# Mutating a nanobody against a DUF1987 protein

The target, a DUF1987 domain-containing protein from Bacteroidota: MDIIILKETYDTPKVVLDKDKGIFEISGRSYPEDTAEFYIPILGWITEYVENANENTKFVFKMDYFNSSSYKPFLDILLKLSKLSAAGGNVQVEWYYKEGDWNVKEAGEEFAEIVDLSFTYKTFE

The starting nanobody: QVQLVESGGGLVQAGGSLRLSCAASGSVSISYYMGWYRQAPGKQRELVAAIFSSGFIYYADSVKGRFTLSRDNAKNTVYLQMNSLKPEDTAVYYCNVGRKGGYWGQGTQVTVSS

Modelled complex:
């Protein structure tokens, strides 16, 4: 399946979705002008991926910042991964937050309350 | 001590509406995560709607478009407006603060008759 590689911009995150290399990452800053339009191809890729996923999936969120409108697409990604996990796939979420950014850490914990996935919380500088 | 008091349950005909309230007291702030859960007889407790500390609101698919969650920080109270009620919505409704390991109310019964 095709690879998604999007470079980080001032208001959109870096995105790397590569099934063959096993790289699944969203990082940087997320406050796109049209949030739904930005995330549609990403959600579409994940929808296709979960139909024929790798044995192991480690999905990385490494956010400096994300606005309120980014919560819905993040939840939609996590819900699709949760379906993969429920079907017997091995899925882990790595949730990074900057040292001392308790708001980002708390958001990860709140997402984890809704989805049935294993979260690992890690700091970065 | 933290106390969560649910109210507003009752008996209503299908298609009707109810508004549930969850009033928090003590040292607990409703500005943290709050969730509404429900449990029908013989079924597991399920998440219905939740509000994140950021203000983001999640709705389960079974209630999306029919239920509305809101928060009144001045009253330390969360509301669940339930419209277009169906018999399948019959359950005891619980509010929760601080996620699954936090505090739970006693529950309020909602019964929807045809």
């Amino acid at each position: 399946m095709d690879i998604i590689i999007l470079k980080e911009t001032y208001d959109t995150p870096k995105v790397v979705l590569d099934k063959d290399k096993g790289i699944f990452e969203i990082s940087g800053r997320s406050y796109p002008e049209d949030t739904a339009e930005f995330y549609i191809p990403i959600l579409g890729w994940i929808t296709e991926y979960v139909e024929n996923a790798n044995e192991n999936t480690k999905f990385v969120f490494k956010m400096d910042y994300f606005n309120s409108s980014s919560y819905k697409p993040f939840l939609d990604i996590l819900l699709k991964l949760s379906k993969l996990s429920a079907a017997g796939g091995n899925v882990q979420v790595e949730w990074y937050y900057k040292e001392g950014d308790w708001n980002v850490k708390e958001a990860g914990e709140e997402f984890a309350e809704i989805v049935d996935l294993s979260f690992t919380y890690k700091t970065f500088e | 001590q933290v106390q969560l008091v649910e109210s507003g349950g009752g008996l209503v005909q299908a298609g009707g509406s109810l508004r549930l309230s969850c009033a928090a007291s003590g040292s607990v702030s409703i500005s943290y995560y709050m969730g509404w859960y429900r449990q029908a007889p013989g079924k597991q407790r399920e998440l219905v709607a939740a509000i994140f500390s950021s203000g983001f609101i999640y709705y389960a698919d079974s209630v999306k478009g029919r239920f509305t969650l809101s928060r009144d920080n001045a009253k330390n109270t969360v509301y669940l407006q339930m419209n277009s009620l169906k018999p399948e919505d019959t359950a005891v409704y619980y509010c929760n603060v601080g996620r699954k390991g936090g505090y739970w109310g006693q529950g309020t019964q909602v019964t929807v008759s045809s």

The target site is mostly helical. One stretch presents Tyr71, Lys72, Leu75, Asp76 and Leu79. Another presents Glu110, Phe111, Glu113 and Ile114, followed by Asp116 in a loop.

All structures and binding effects described here are predicted by computation, and none is measured in a laboratory. Numbering runs sequentially along each chain, not by an antibody scheme. Every mutation is in the binder, and each variant is built on and compared with the baseline, the best design so far.

## 1. Val28→Ile

Val28 in CDR1 has no lasting contact with the target. What does Val28→Ile do?

Computed binding stays about level, and the baseline stands. Ile28 also lacks a lasting contact, so the extra carbon probably has nothing to act on.

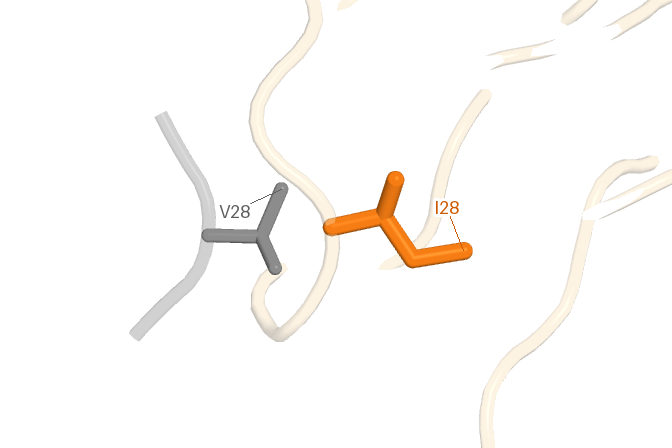
Val28→Ile, with the old side chain gray and the new one orange; target residues, blue in close-ups, are too distant to appear. Only one of the repeated predictions is pictured each time, with dashes for its possible hydrogen bonds; the text counts only contacts that most of the models share.

## 2. Ser54→Asn

Ser54 in CDR2 rests against target Tyr71 and hydrogen-bonds to it. How does Ser54→Asn fare?

It ranks lower and is set aside. Asn54 keeps the bond but loses the packing. Binder Phe52 and Tyr58 gain contacts, while binder Arg99 loses its salt bridge to target Glu109 and its packing against Glu113. The losses apparently outweigh the gains.

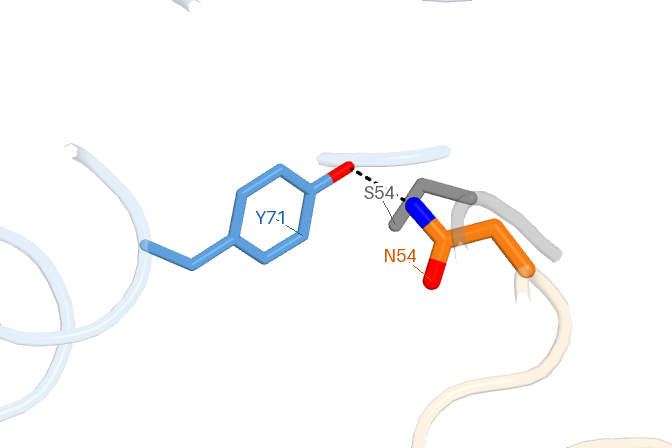
Ser54→Asn beside target Tyr71.

## 3. Tyr58→Trp

Tyr58 in CDR2 lies against target Leu75 and Ile114. What comes of a larger ring, Tyr58→Trp?

Computed binding goes down, so tyrosine stays. Trp58 keeps target Leu75 and trades Ile114 for Leu79. The bulkier indole may fit this surface less well.

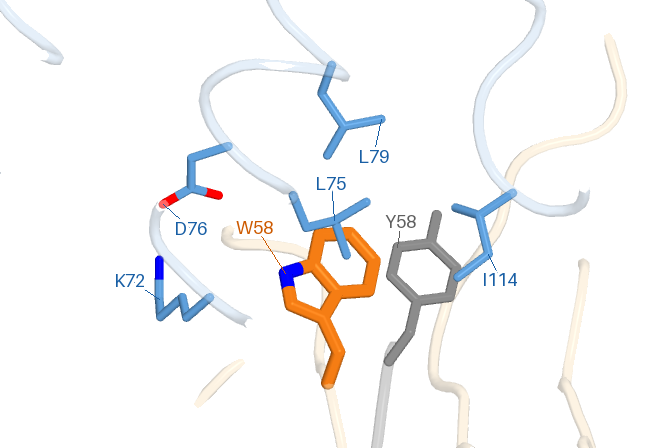
Tyr58→Trp among target Lys72, Leu75, Asp76, Leu79 and Ile114.

## 4. Phe52→Tyr

Phe52 in CDR2 nestles among target Tyr71, Glu110, Phe111 and Ile114. What happens when Phe52→Tyr adds a hydroxyl?

The variant ranks far lower and is dropped. It cannot be placed reliably on the target, so its contacts are unknown. A plausible cause is the cost of burying a polar group in a snug, largely nonpolar pocket.

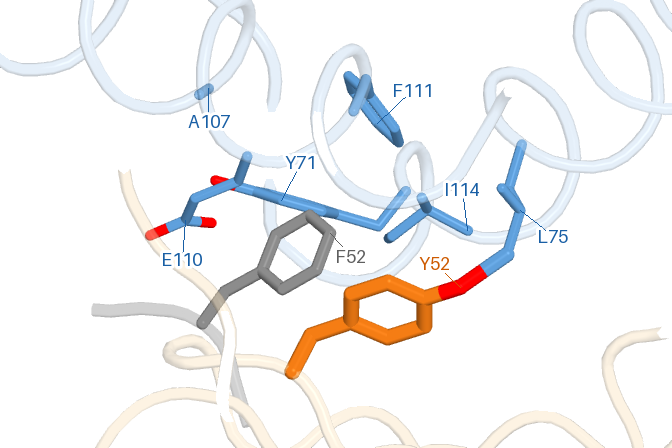
Phe52→Tyr with target residues including Tyr71, Glu110, Phe111 and Ile114.

## 5. Ser54→Asp/Phe56→Asn/Arg99→Tyr

In CDR2, Ser54 bonds to target Tyr71, and Phe56 covers target Tyr71, Lys72 and Leu75. Arg99 in CDR3 forms a salt bridge with target Glu109 and touches Glu113. What follows from mutating all three?

Computed binding goes down sharply, and the baseline holds. No dependable binding arrangement emerges. Losing an aromatic contact could hurt, as could making the binder more negative near an acidic surface, but no single mutation can be blamed.

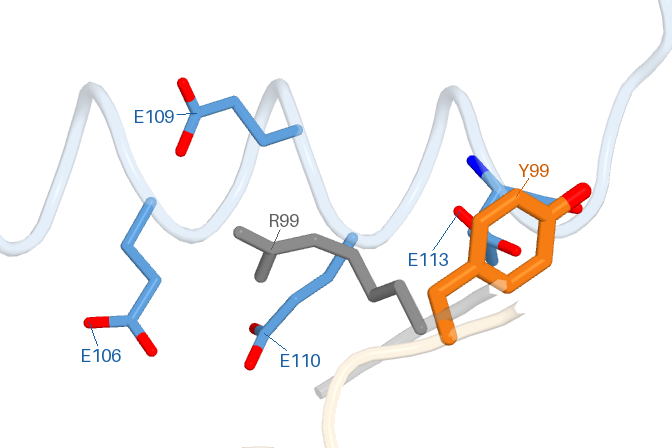
Arg99→Tyr, with the variant overlaid on the earlier design's pose, near target Glu106, Glu109, Glu110 and Glu113.

## 6. Phe52→Leu/Ser54→Asn/Gly101→Ser

Binder Phe52 occupies the pocket between target Tyr71 and Ile114, binder Ser54 bonds to that tyrosine, and Gly101 in CDR3 has no stable contact. Where does this combination rank?

It ranks higher and becomes the baseline. Leu52 keeps all four pocket partners, Asn54 keeps the bond, and Ser101 makes no stable contact. Binder Tyr37 now bonds to the backbone of target Ile114, while binder Leu47 and Tyr58 reach target Leu79 and Lys72, respectively.

The smaller leucine may let the nanobody settle differently, though its effect is not isolated. Ser54→Asn alone ranks lower, so it either depends on context or is outweighed here.

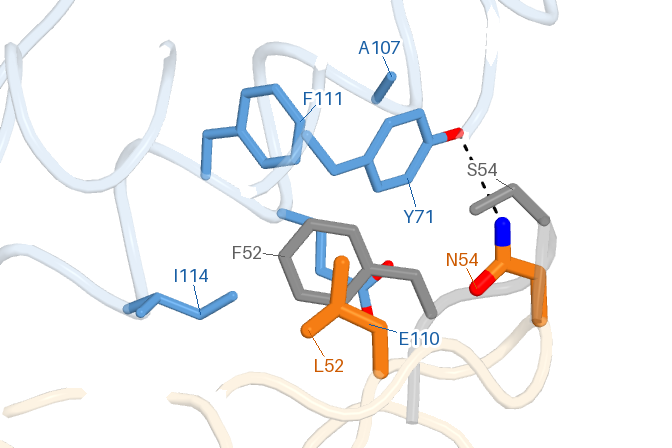
Phe52→Leu/Ser54→Asn with target Tyr71, Ala107, Glu110, Phe111 and Ile114.

## 7. Arg99→Gly

In this baseline, Arg99 only grazes target Glu113. What does removing its side chain with Arg99→Gly do?

Computed binding goes up, and the mutation is kept. Gly99 also just brushes Glu113, but binder Lys100 gains hydrogen bonds to the target backbone at Ala112 and Glu113, and binder Leu52 reaches target Leu75. Glycine's small size and flexibility probably let CDR3 lie closer to the helix end.

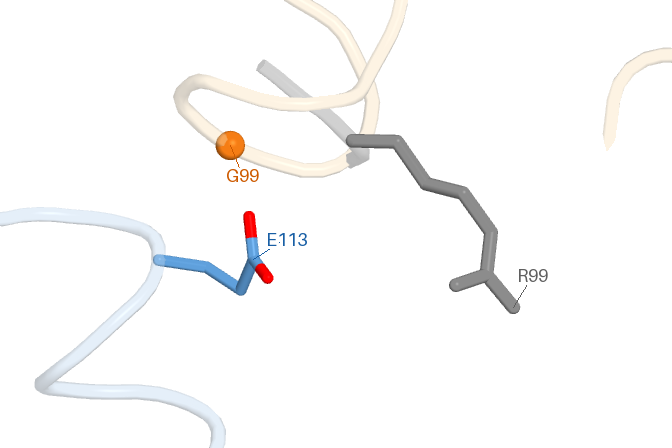
Arg99→Gly near target Glu113, with the old binder overlaid on the new pose.

## 8. Tyr58→Leu

Tyr58 now lies across target Lys72, Leu75 and Leu79 and hydrogen-bonds to Asp76. How does Tyr58→Leu compare?

It ranks far lower and is discarded. Leu58 touches target Tyr71, Lys72 and Leu75 but misses Leu79 and cannot bond to Asp76. Binder Leu52 and Phe56 lose contacts too. Hydrophobicity alone seems insufficient here.

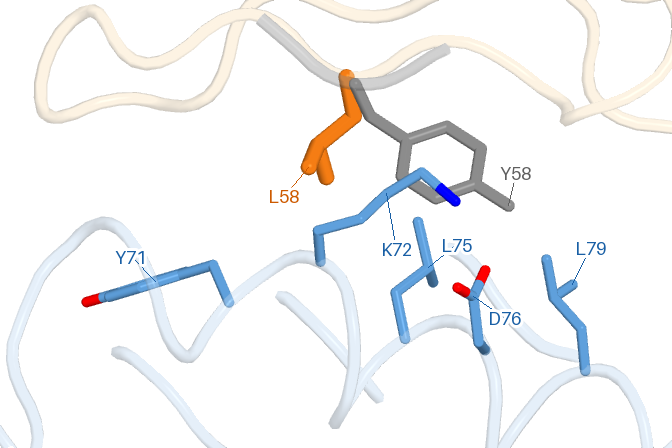
Tyr58→Leu with target Tyr71, Lys72, Leu75, Asp76 and Leu79.

## 9. Tyr58→Glu/Ser101→Arg

Tyr58 holds those same contacts, and in the current baseline Ser101 bonds to target Glu113 through both backbone and side chain. What is the effect of placing charges at both positions?

Computed binding goes down steeply, and neither mutation is kept. The complex cannot be modelled with confidence. Glu58 might repel target Asp76, and Arg101 might not reproduce serine's short-range bond, but the effects cannot be separated.

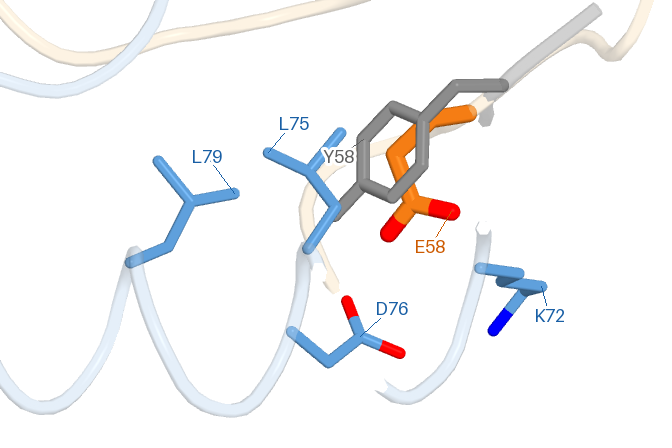
Tyr58→Glu with target Lys72, Leu75, Asp76 and Leu79.

## 10. Met34→Ala/Lys100→Asn

Met34 in CDR1 makes no persistent contact. Lys100 in CDR3 bonds to the target backbone at Ala112, Glu113 and Val115 and forms a salt bridge with Asp116. What happens when both are shortened?

The variant ranks higher and is the new baseline. Ala34 makes no persistent contact either. Asn100 bonds to target Glu113 through its backbone, and both touches and hydrogen-bonds to Asp116. Binder Leu52 loses target Leu75. A compact amide may suit this spot better than a long, mobile lysine, although Ala34 could contribute indirectly.

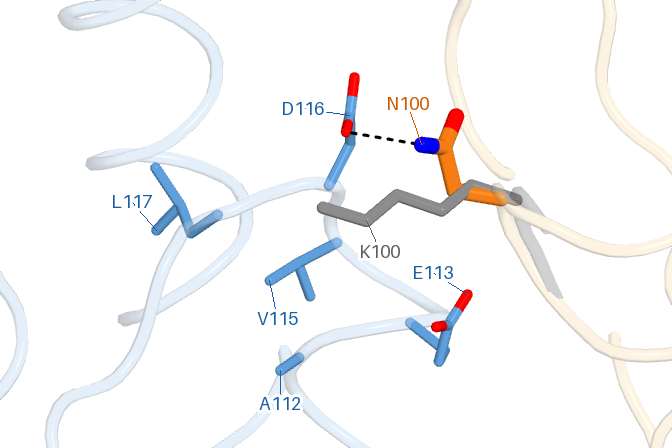
Lys100→Asn with target Ala112, Glu113, Val115, Asp116 and Leu117.

## 11. Tyr58→His

Tyr58 still spans target Lys72, Leu75 and Leu79 and bonds to Asp76. What does a smaller polar ring, Tyr58→His, do?

Computed binding goes down by a wide margin, and tyrosine remains. His58 retains only target Lys72 and Leu75, probably because it is too short to reach the other two. New contacts from binder Tyr59 and Asn100 do not compensate.

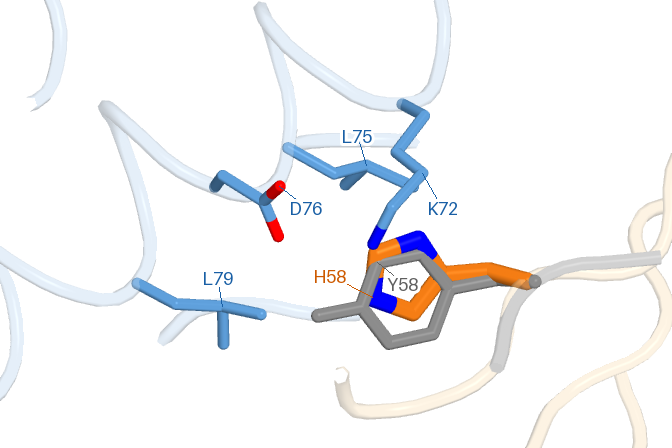
Tyr58→His with target Lys72, Leu75, Asp76 and Leu79.

## 12. Tyr33→Ile

Tyr33 in CDR1 touches only target Ile114 in this baseline. Where does Tyr33→Ile rank?

It ranks higher and is carried forward. Ile33 contacts target Glu110, Glu113 and Ile114. Binder Asn100 exchanges its bond to target Asp116 for bonds to the backbone of Glu113 and Ile114, while binder Leu52 loses target Glu110. A compact, branched side chain likely fits this helix better than the ring.

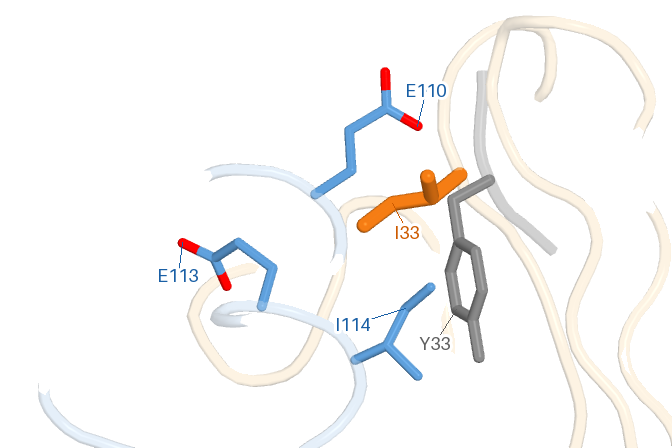
Tyr33→Ile with target Glu110, Glu113 and Ile114.

## 13. Asn54→Asp/Gly99→Phe

Asn54 bonds to target Tyr71, and Gly99 skims target Glu113. What do an acid and an aromatic ring do in their places?

Computed binding goes down sharply, leaving the baseline unchanged. No reliable placement is found. As in variant 5, an aspartate at 54 arrives with a ring at 99, so the charge, the bulk or both could be responsible.

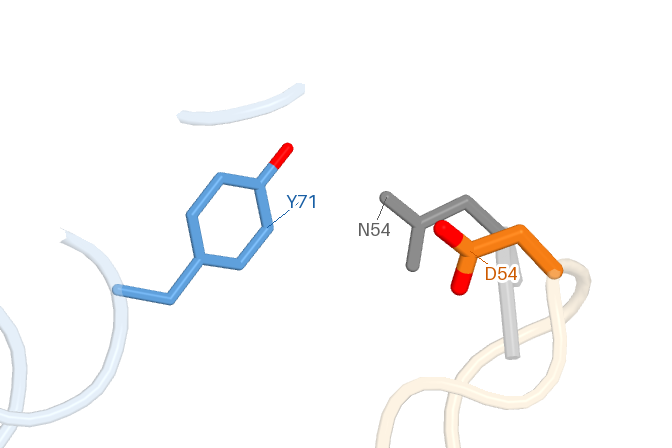
Asn54→Asp near target Tyr71, with the variant overlaid on the earlier design's pose.

## 14. Tyr58→Leu

Tyr58 contacts target Lys72, Leu75, Asp76 and Leu79, still bonding to Asp76. How does Tyr58→Leu fare now that the binder carries Ile33, Ala34 and Asn100?

It again ranks far lower and is dropped. Leu58 touches target Tyr71, Lys72 and Leu75, and binder Leu52, Asn54 and Phe56 each lose a contact, despite gains elsewhere. This suggests that Tyr58 helps position much of CDR2.

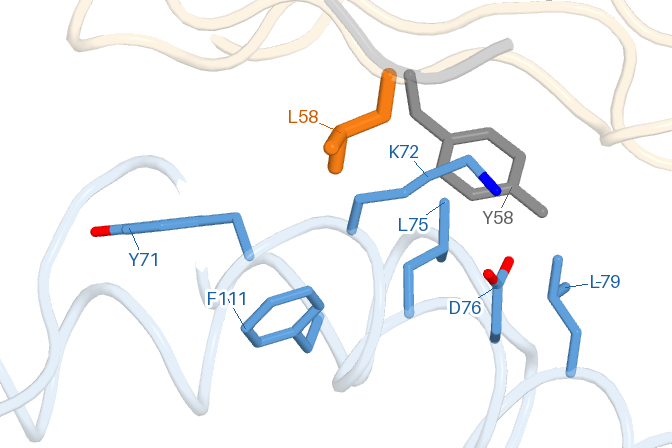
Tyr58→Leu with target Tyr71, Lys72, Leu75, Asp76, Leu79 and Phe111.

## 15. Ile33→Val

Ile33 rests on target Glu110, Glu113 and Ile114. What comes of trimming one carbon with Ile33→Val?

The variant ranks about the same, so isoleucine stays. Val33 keeps target Glu110 and Ile114, suggesting that the lost Glu113 contact matters little.

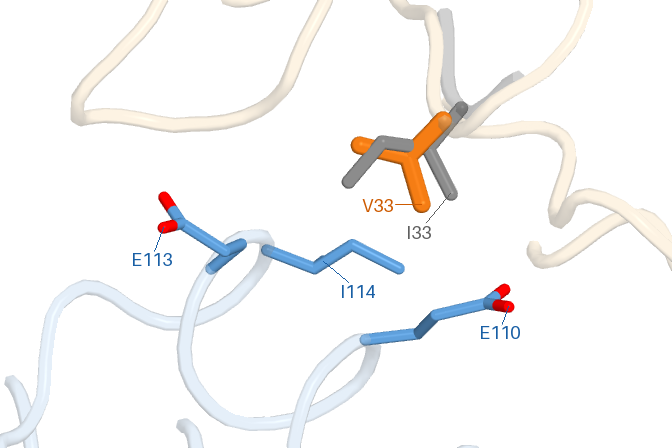
Ile33→Val with target Glu110, Glu113 and Ile114.

## 16. Gly98→Ile/Asn100→Asp

In CDR3, Gly98 lightly touches target Glu113, while Asn100 bonds to target Glu113 and Ile114 and leans on Asp116. What does this pair of mutations do?

Computed binding goes down a long way, and both are rejected. Neither new residue holds a contact, and binder Ile33 and Ser101 lose target Glu113. Asp100 cannot donate side-chain hydrogen bonds and may be repelled by nearby acids, while Ile98 may distort the loop. Either could explain the loss.

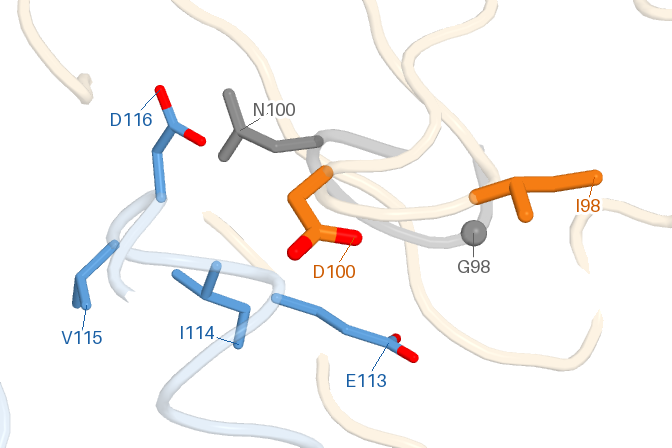
Gly98→Ile/Asn100→Asp with target Glu113, Ile114, Val115 and Asp116.

## What this target wants from a binder

The best design is variant 12, with computed binding far above the start. It carries Tyr33→Ile/Met34→Ala/Phe52→Leu/Ser54→Asn/Arg99→Gly/Lys100→Asn/Gly101→Ser, and its interface is predicted with confidence.

Its sequence: QVQLVESGGGLVQAGGSLRLSCAASGSVSISYIAGWYRQAPGKQRELVAAILSNGFIYYADSVKGRFTLSRDNAKNTVYLQMNSLKPEDTAVYYCNVGGNSGYWGQGTQVTVSS

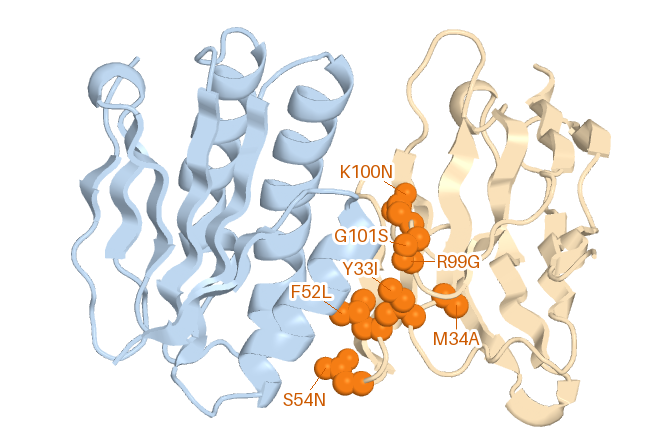
The final complex, with the target pale blue, the binder pale orange and the side chains that differ from the start as orange spheres.

The predictions favor tyrosine at binder position 58, where it spans target Lys72, Leu75 and Leu79 and bonds to Asp76. They also favor nonpolar side chains around target Ile114: isoleucine or valine at binder position 33 and, as part of a combination, leucine at 52.

Around this core, the top-ranked design uses neutral hydrogen-bonding residues. Binder Ser53 pairs with target Glu110, binder Asn54 with target Tyr71, and binder Asn100 and Ser101 with the helix end around target Glu113, probably helped by glycine at 99.

The predictions disfavor replacing binder Tyr58 or putting tyrosine at 52. Variants that add an acid at 54, 58 or 100, or bulk in place of Gly98 or Gly99, all rank far lower, though each of these mutations appears only alongside others.